The target was an Hpt domain-containing protein from a Xanthomonadales bacterium, and the sequence used may represent just one domain of it. The binding site was a mostly helical surface, with a hydrophobic patch beside a cluster of charged side chains.

Target sequence: MIDEHPLVDERWLDQTAELNAAGGPTMAKFALGVFLRSAPRRLAELQEPGVDRARKAHAWKGTVSMCGLARLAAHLSCIEDTPEDDALIEALDAVVSQTIAAANAYVARPATDR

The starting design was a 68-residue minibinder: SSIYEQLIEYIKNNESVYNEIRKAAKEKGKEEYVIEMAERDEYGEIVIFLYQKLPELYEKLVKEVKAQ

The two are predicted to dock like this:
Amino acid sequence: MIDEHPLVDERWLDQTAELNAAGGPTMAKFALGVFLRSAPRRLAELQEPGVDRARKAHAWKGTVSMCGLARLAAHLSCIEDTPEDDALIEALDAVVSQTIAAANAYVARPATDR
Amino acid sequence: SSIYEQLIEYIKNNESVYNEIRKAAKEKGKEEYVIEMAERDEYGEIVIFLYQKLPELYEKLVKEVKAQ
Repeated sequence: MIDEHPLVDERWLDQTAELNAAGGPTMAKFALGVFLRSAPRRLAELQEPGVDRARKAHAWKGTVSMCGLARLAAHLSCIEDTPEDDALIEALDAVVSQTIAAANAYVARPATDR
Repeated sequence: SSIYEQLIEYIKNNESVYNEIRKAAKEKGKEEYVIEMAERDEYGEIVIFLYQKLPELYEKLVKEVKAQ
């Protein structure tokens, strides 16, 4: 179910890029930059013993959803709904790593030749 | 520098602006989130939150920054 979501929803990001392309980076690209810089710390926080997983997952889901990172957002939603499920935390490292790679690939592509 | 970086500096350098954001976030039940992000120097998260959840305040602050 989580795996049916794309790592990066490019159509959503492309729409957001068009809406804010007034001579600078779009909110989508800005938010991807924020995500990429903070992801290692956000992941580590969710993995800490005794952390309020639901609260932390909810907070990160906000940023992740804004970036069109649909699979990670869905995974964080599952953690938020079932914070006691350690298997969701164990799987998170791989989803985050894949999401980082996909986000870097999106940022690297040419913006205008569609 | 981008509008987002200008907003970050505007919020960091103006306590009244930060307090306005906290007040608005409190009405959304998110004041603690904003405080946490500011304490962590994650003001980019606050800008994203403004855009996503407080769009009218976001636009107001953008206009204030551009008027500088």

All structures and outcomes here came from computation, and no affinity was measured. Each candidate carried one substitution and was compared with the reference, the best design up to that point.

At the start, binder Tyr4, Ile8, Val47, Ile48 and Tyr51 covered the target's hydrophobic patch of Met27, Phe30, Ala31, Val34 and Met66. Binder Glu36, Arg40, Glu42 and Glu45 faced the charged cluster.

## Candidate 1: Tyr51Arg

With Tyr51Arg, the binder was predicted to bind less tightly. The tyrosine, in binder helix 4, had rested against target Met27 and Met66. Arginine kept Met27 and formed a salt bridge with target Glu18, but lost Met66. An exposed ion pair was probably poor compensation for an aromatic ring between methionines.

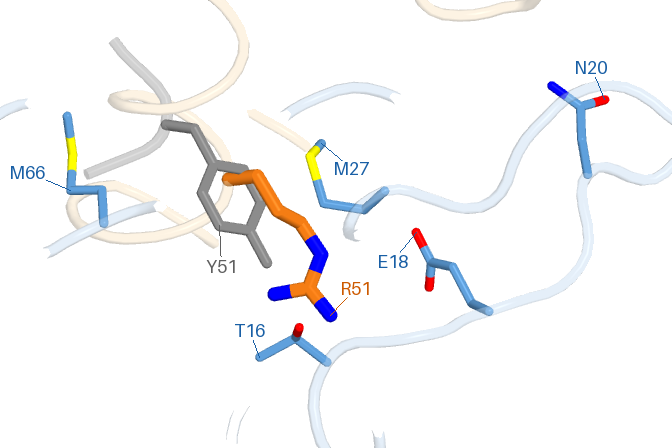
Tyr51Arg near target Glu18, Met27 and Met66, with the old side chain in gray, the new one in orange and target residues in blue. In every panel, a dashed line is a polar contact in that particular model; a bond that most other predictions lack is treated as absent in the text.

## Candidate 2: Tyr18Phe

Against the reference, Tyr18Phe was predicted to be far better. Neither ring at this helix 2 position made steady contact with the target. Elsewhere, binder Arg40 gained packing against target Arg41, and binder Gln52 gained a hydrogen bond to the backbone of target Gly62. Removing the hydroxyl may have subtly altered the binder's own packing, but the contacts did not establish a cause. This candidate became the reference.

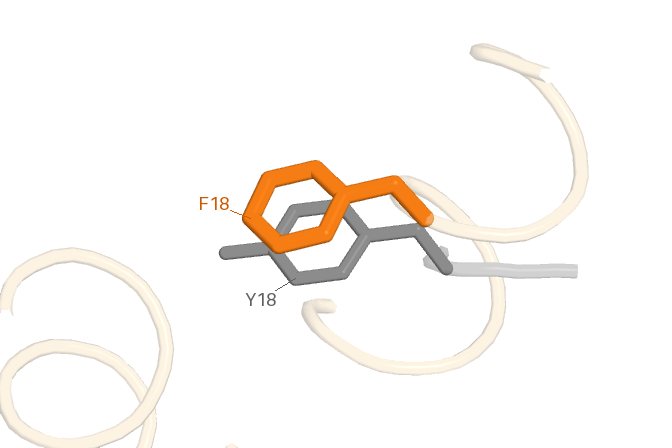
Tyr18Phe, with no target residue near enough to be drawn.

## Candidate 3: Gln52Asn

Gln52Asn was computed to destabilize binding. In helix 4, glutamine had touched target Gly62 and Met66 and hydrogen-bonded to the Gly62 backbone. Asparagine retained only Met66, suggesting that the same amide on a shorter side chain could not reach.

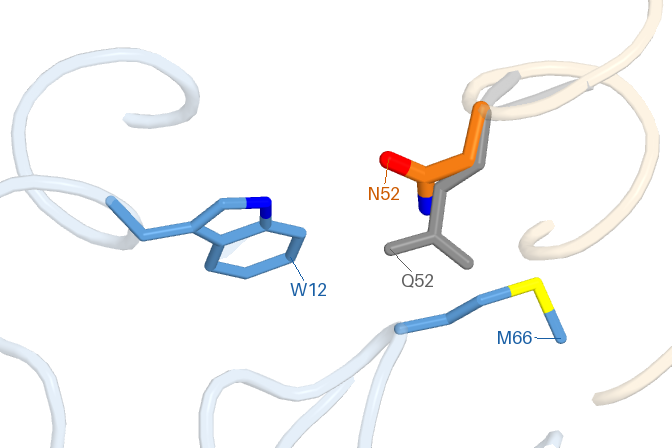
Gln52Asn near target Trp12 and Met66, with the old binder overlaid on the new pose.

## Candidate 4: Tyr51Arg

With Tyr51Arg, now on the Phe18 background, predicted binding was much weaker. Arginine again traded target Met66 for a salt bridge with target Glu18. This time binder Ile8 also lost target Phe30, so the disturbance appeared to spread across the hydrophobic patch.

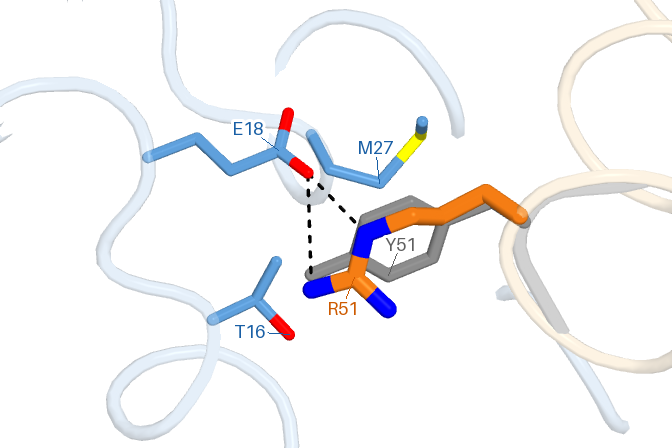
Tyr51Arg near target Thr16, Glu18 and Met27, with the old binder overlaid on the new pose.

## Candidate 5: Glu36Asp

Glu36Asp came out worse than the reference in the prediction. The helix 3 glutamate had formed a salt bridge with target Lys56 while lying near the like charge of target Glu45. Aspartate, one carbon shorter, lost the bridge and stayed near Glu45, apparently keeping the repulsion without the attraction.

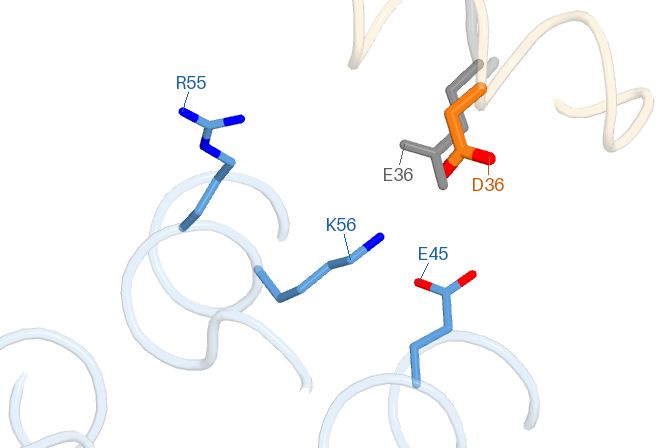
Glu36Asp near target Glu45, Arg55 and Lys56.

## Candidate 6: Gln52Leu

Gln52Leu was predicted to be strongly destabilizing for binding. Leucine packed against target Trp12 and Met66, but its side chain could not hydrogen-bond to target Gly62. Binder Ile8 also lost target Phe30. The new hydrophobic contact seemed insufficient to offset these losses.

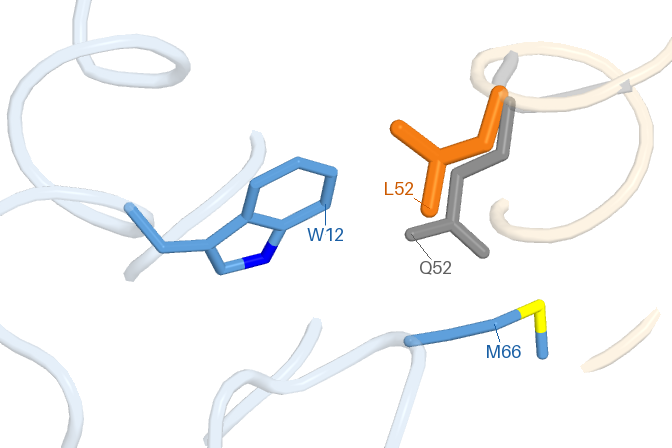
Gln52Leu near target Trp12 and Met66, with the old binder overlaid on the new pose.

## Candidate 7: Arg40Asp

With Arg40Asp, the modelled binder bound far less tightly. The helix 3 arginine had formed a salt bridge with target Glu45 while pressing against the like-charged target Arg41. Aspartate lost both the bridge and the packing, and placed a negative charge near target Glu45. Reversing the charge probably just exchanged one repulsion for another.

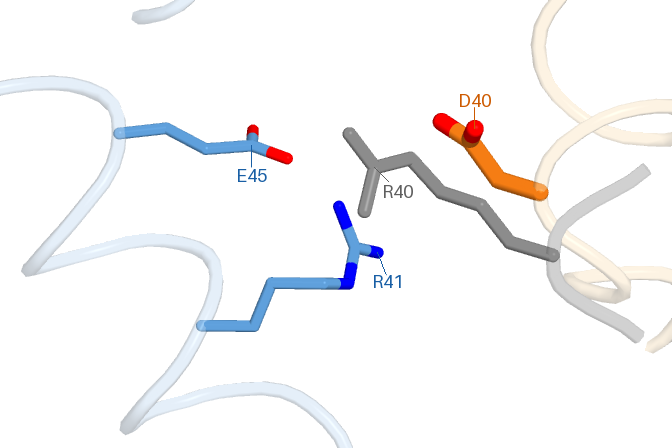
Arg40Asp near target Arg41 and Glu45.

## Candidate 8: Glu36Lys

Compared with the reference, Glu36Lys was predicted to be worse. The salt bridge with target Lys56 gave way to two neighboring positive charges. Together with the aspartate result, this suggested that position 36 needed both negative charge and reach.

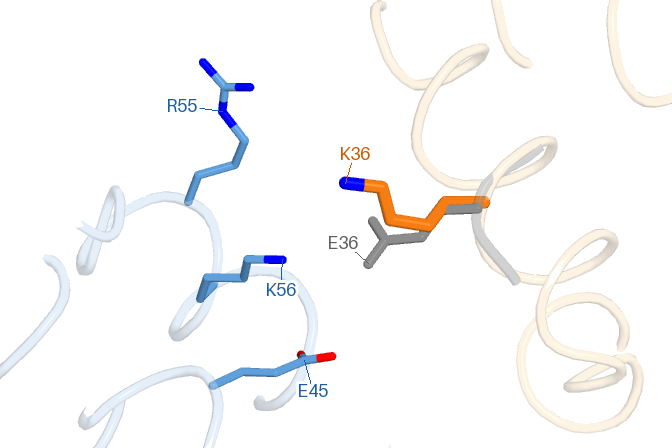
Glu36Lys near target Glu45, Arg55 and Lys56.

## Candidate 9: Glu45Tyr

Glu45Tyr was computed to be roughly neutral for binding. The binder's glutamate, in helix 4, had packed against target Val34, formed a salt bridge with Arg42 and hydrogen-bonded to Thr63. Tyrosine instead packed against Val34 and Thr63 and hydrogen-bonded to target Ser38. The pose shifted, bringing binder Tyr33 and Met37 against target Thr63. The new contacts may have balanced the lost ones, and the reference was kept.

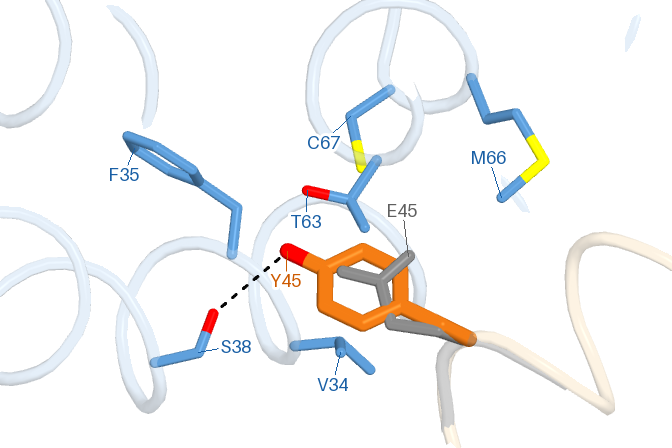
Glu45Tyr near target Val34, Ser38, Thr63 and Met66, with the old binder overlaid on the new pose.

## Candidate 10: Glu45His

With Glu45His, the binder was expected to bind much less tightly. Like tyrosine, histidine packed against target Val34 and Thr63 in a shifted pose, but it made no hydrogen bond to replace the glutamate's polar contacts. A ring alone appeared not to be enough.

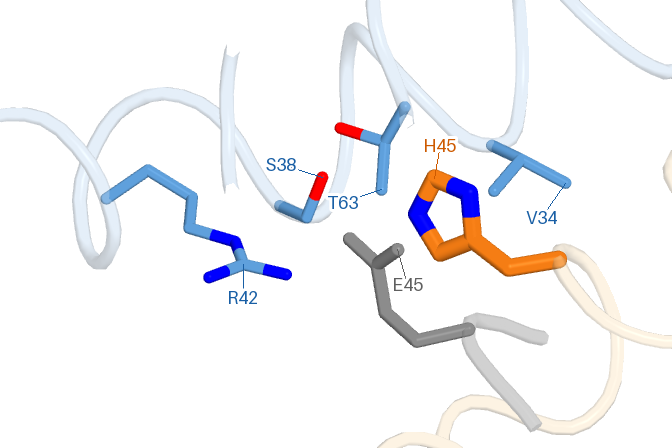
Glu45His near target Val34, Ser38, Arg42 and Thr63.

## Candidate 11: Tyr4Leu

Tyr4Leu fell below the reference in predicted binding. The helix 1 tyrosine had packed against target Pro25, Thr26, Met27 and Phe30 and hydrogen-bonded to the backbone of Pro25 and Met27. Leucine kept only the packing against Met27 and Phe30, likely lacking the length and hydroxyl needed to hold the target's loop.

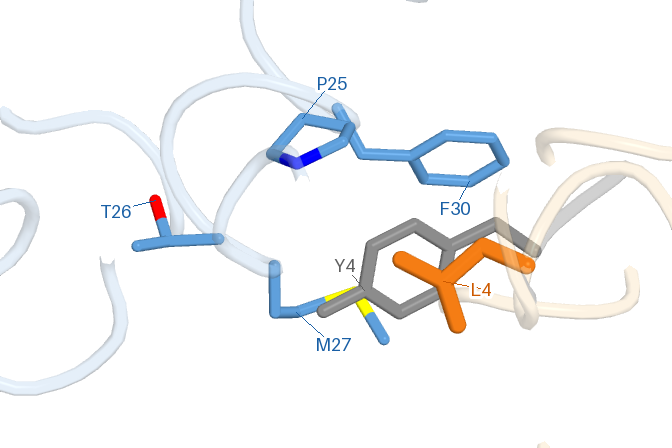
Tyr4Leu near target Pro25, Thr26, Met27 and Phe30.

## Candidate 12: Gln52Arg

The computed effect of Gln52Arg on binding was destabilizing. Arginine reached target Trp12 and Thr16 and hydrogen-bonded to the backbone of Met66, but it left Gly62. The salt bridge from binder Glu36 to target Lys56 also disappeared. Like asparagine and leucine, arginine gave up the Gly62 hydrogen bond, which pointed to that bond as glutamine's advantage.

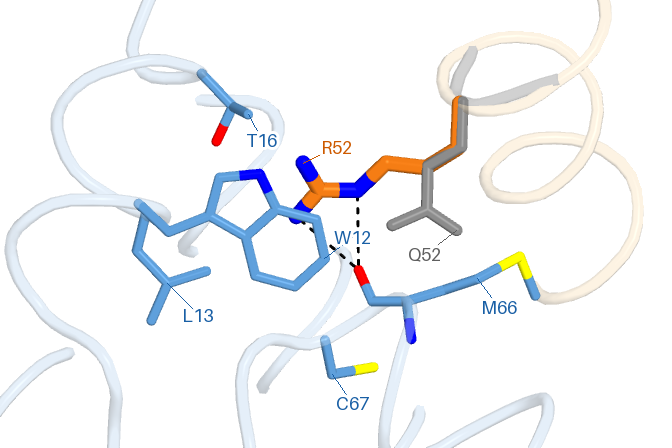
Gln52Arg near target Trp12, Thr16 and Met66, with the old binder overlaid on the new pose.

## Candidate 13: Tyr51Val

With Tyr51Val, predicted binding weakened greatly. Valine touched target Leu19 and Met27 but lost Met66, and binder Tyr58 lost target Met27. Hydrophobicity alone seemed inadequate here, since valine, like arginine, did not span the two methionines.

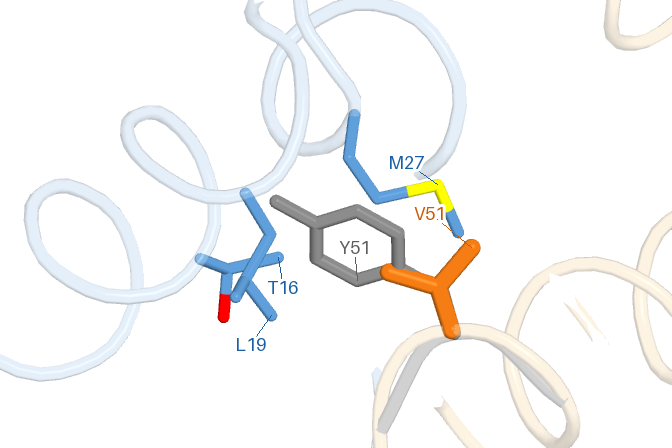
Tyr51Val near target Thr16, Leu19 and Met27.

## Candidate 14: Arg40Leu

Relative to the reference, Arg40Leu was predicted to be better. Leucine gave up the salt bridge with target Glu45 but still packed against target Arg41, now without a like charge. Binder Glu32 also gained a salt bridge with target Arg55. Between oppositely charged target residues, a neutral side chain plausibly avoided the repulsions that arginine and aspartate had met. This candidate became the reference, carrying Tyr18Phe + Arg40Leu.

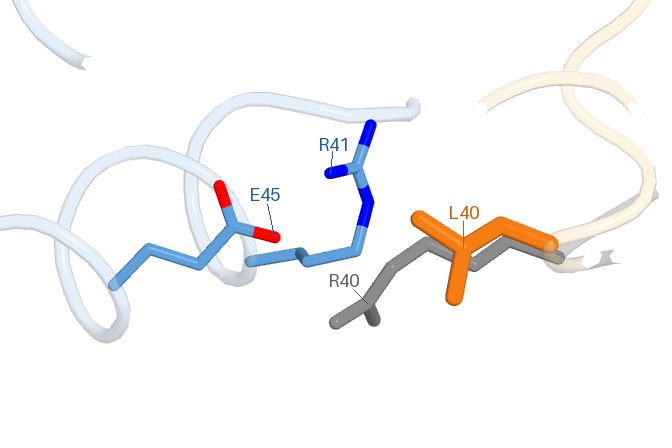
Arg40Leu near target Arg41 and Glu45.

## Candidate 15: Leu40Tyr

Leu40Tyr was modelled as destabilizing for binding. Tyrosine kept the packing against target Arg41 and added a hydrogen bond to target Glu45, but binder Glu32 lost its bridge to target Arg55. The bulkier ring may have fitted less well, although its own contacts did not explain the decline.

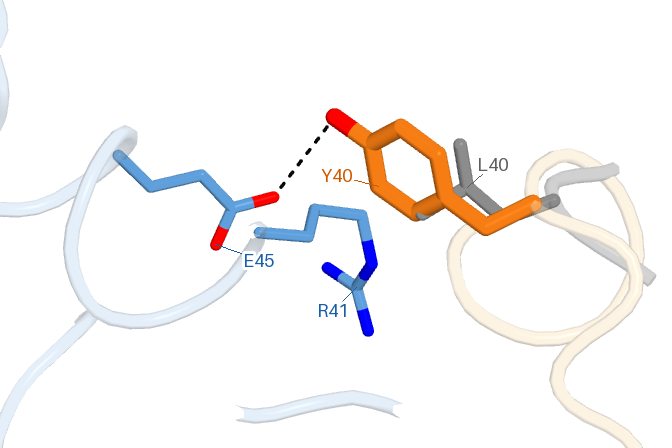
Leu40Tyr near target Arg41 and Glu45.

## Candidate 16: Glu45Lys

With Glu45Lys, the binder was predicted to bind far less tightly. In the current reference, the glutamate touched target Val34, hydrogen-bonded to Ser38 and Thr63, and paired with Arg42. The lysine candidate could not be placed reliably on the target, so its contacts were unknown. Repulsion from target Arg42 was a plausible cause.

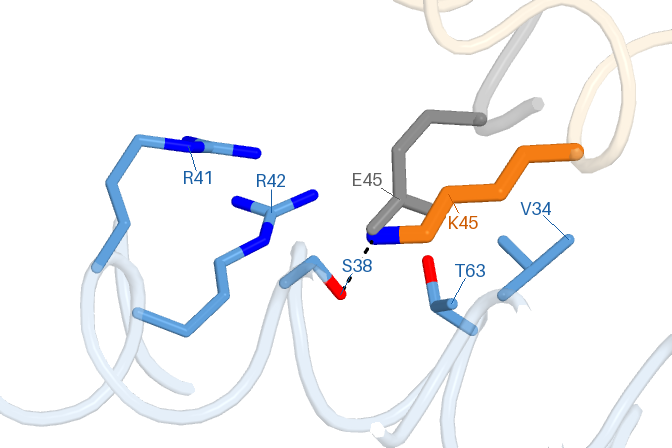
Glu45Lys with target Val34, Ser38, Arg41, Arg42 and Thr63.

## Candidate 17: Gly44Phe

Against the reference, Gly44Phe was computed to be much worse. The helix 4 glycine had only grazed target Phe30 and Val34. Phenylalanine packed against Val34, but the pose shifted and binder Tyr4 lost its hold on target Pro25 and Thr26. The ring probably acted as a wedge where there was little room.

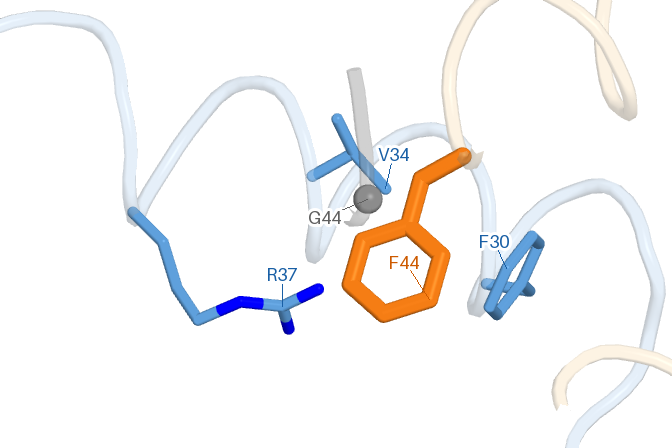
Gly44Phe near target Phe30, Val34 and Arg37.

## Candidate 18: Glu45Ser

Glu45Ser was predicted to destabilize binding strongly. Serine kept the hydrogen bond to target Thr63 but lost Val34, Ser38 and Arg42. Glutamate and tyrosine had each combined packing with polar bonding, and serine was presumably too short to do both.

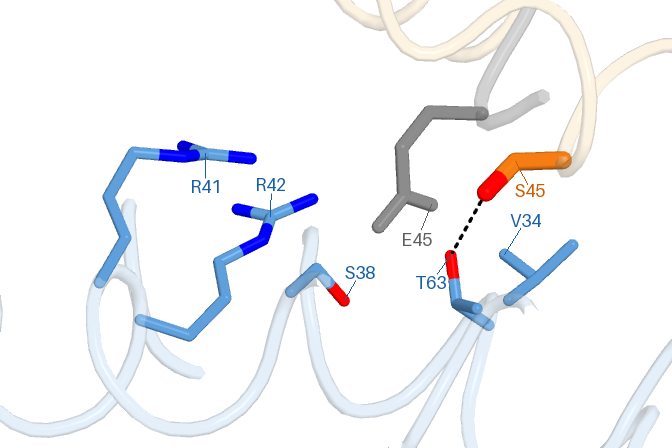
Glu45Ser near target Val34, Ser38, Arg42 and Thr63.

## Candidate 19: Glu32Trp

With Glu32Trp, the modelled binder bound about as tightly as before. The helix 3 glutamate had formed a salt bridge with target Arg55, and tryptophan packed against that same residue. Aromatic rings can interact favorably with arginine, so one contact may have replaced the other. The reference was kept.

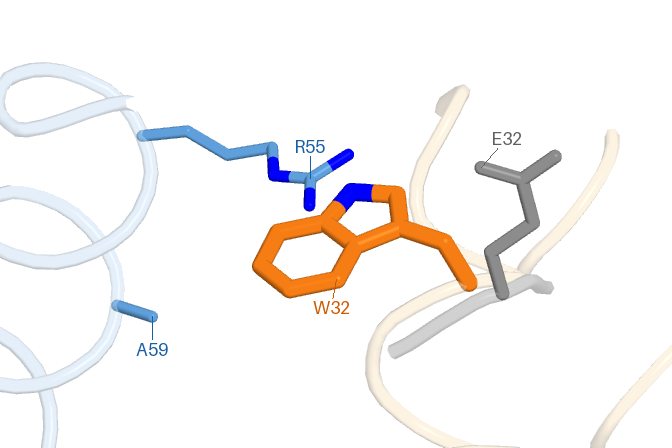
Glu32Trp near target Arg55 and Ala59.

## The final design

The best design carried Tyr18Phe + Arg40Leu. Its predicted binding was far better than that of the starting design, and its interface was modelled with confidence.

Final sequence: SSIYEQLIEYIKNNESVFNEIRKAAKEKGKEEYVIEMAELDEYGEIVIFLYQKLPELYEKLVKEVKAQ

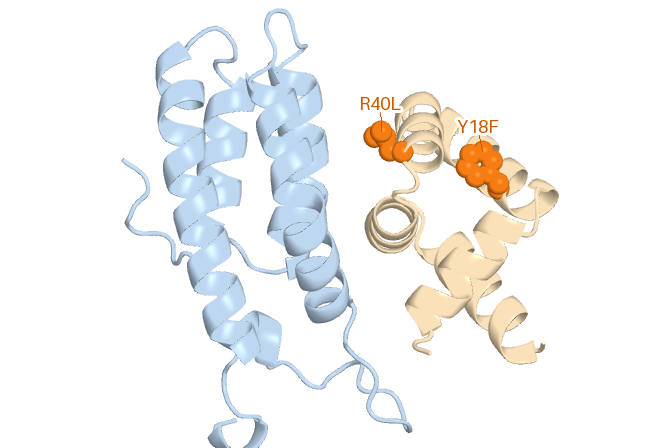
The final complex, with the target in pale blue, the binder in pale orange and the side chains changed by Tyr18Phe + Arg40Leu as orange spheres.

The predictions favored close coverage of the target's hydrophobic patch. Binder Tyr4 held the target's Pro25 loop, and binder Tyr51 spanned target Met27 and Met66 while also hydrogen-bonding to Glu18 in the final model. Binder Ile8, Val47 and Ile48 covered target Phe30, though they were never varied. Binder Gly44 left room for the helices to meet, and Phe18 was preferred to tyrosine despite lying away from the target.

Around the patch, the predictions favored polar side chains with the right reach: binder Gln52 for the target's Gly62 backbone, Glu36 for target Lys56, and Glu45 for target Ser38, Arg42 and Thr63. Tyrosine was a comparable alternative at binder position 45, as was tryptophan for glutamate at 32. Position 40 did best with neutral, medium-sized leucine against target Arg41.

The changes to avoid, by these predictions, were giving up the tyrosines at binder positions 4 and 51, replacing Gln52, shortening or reversing the acids at 36 and 45, placing either charge at 40, and adding bulk at 44.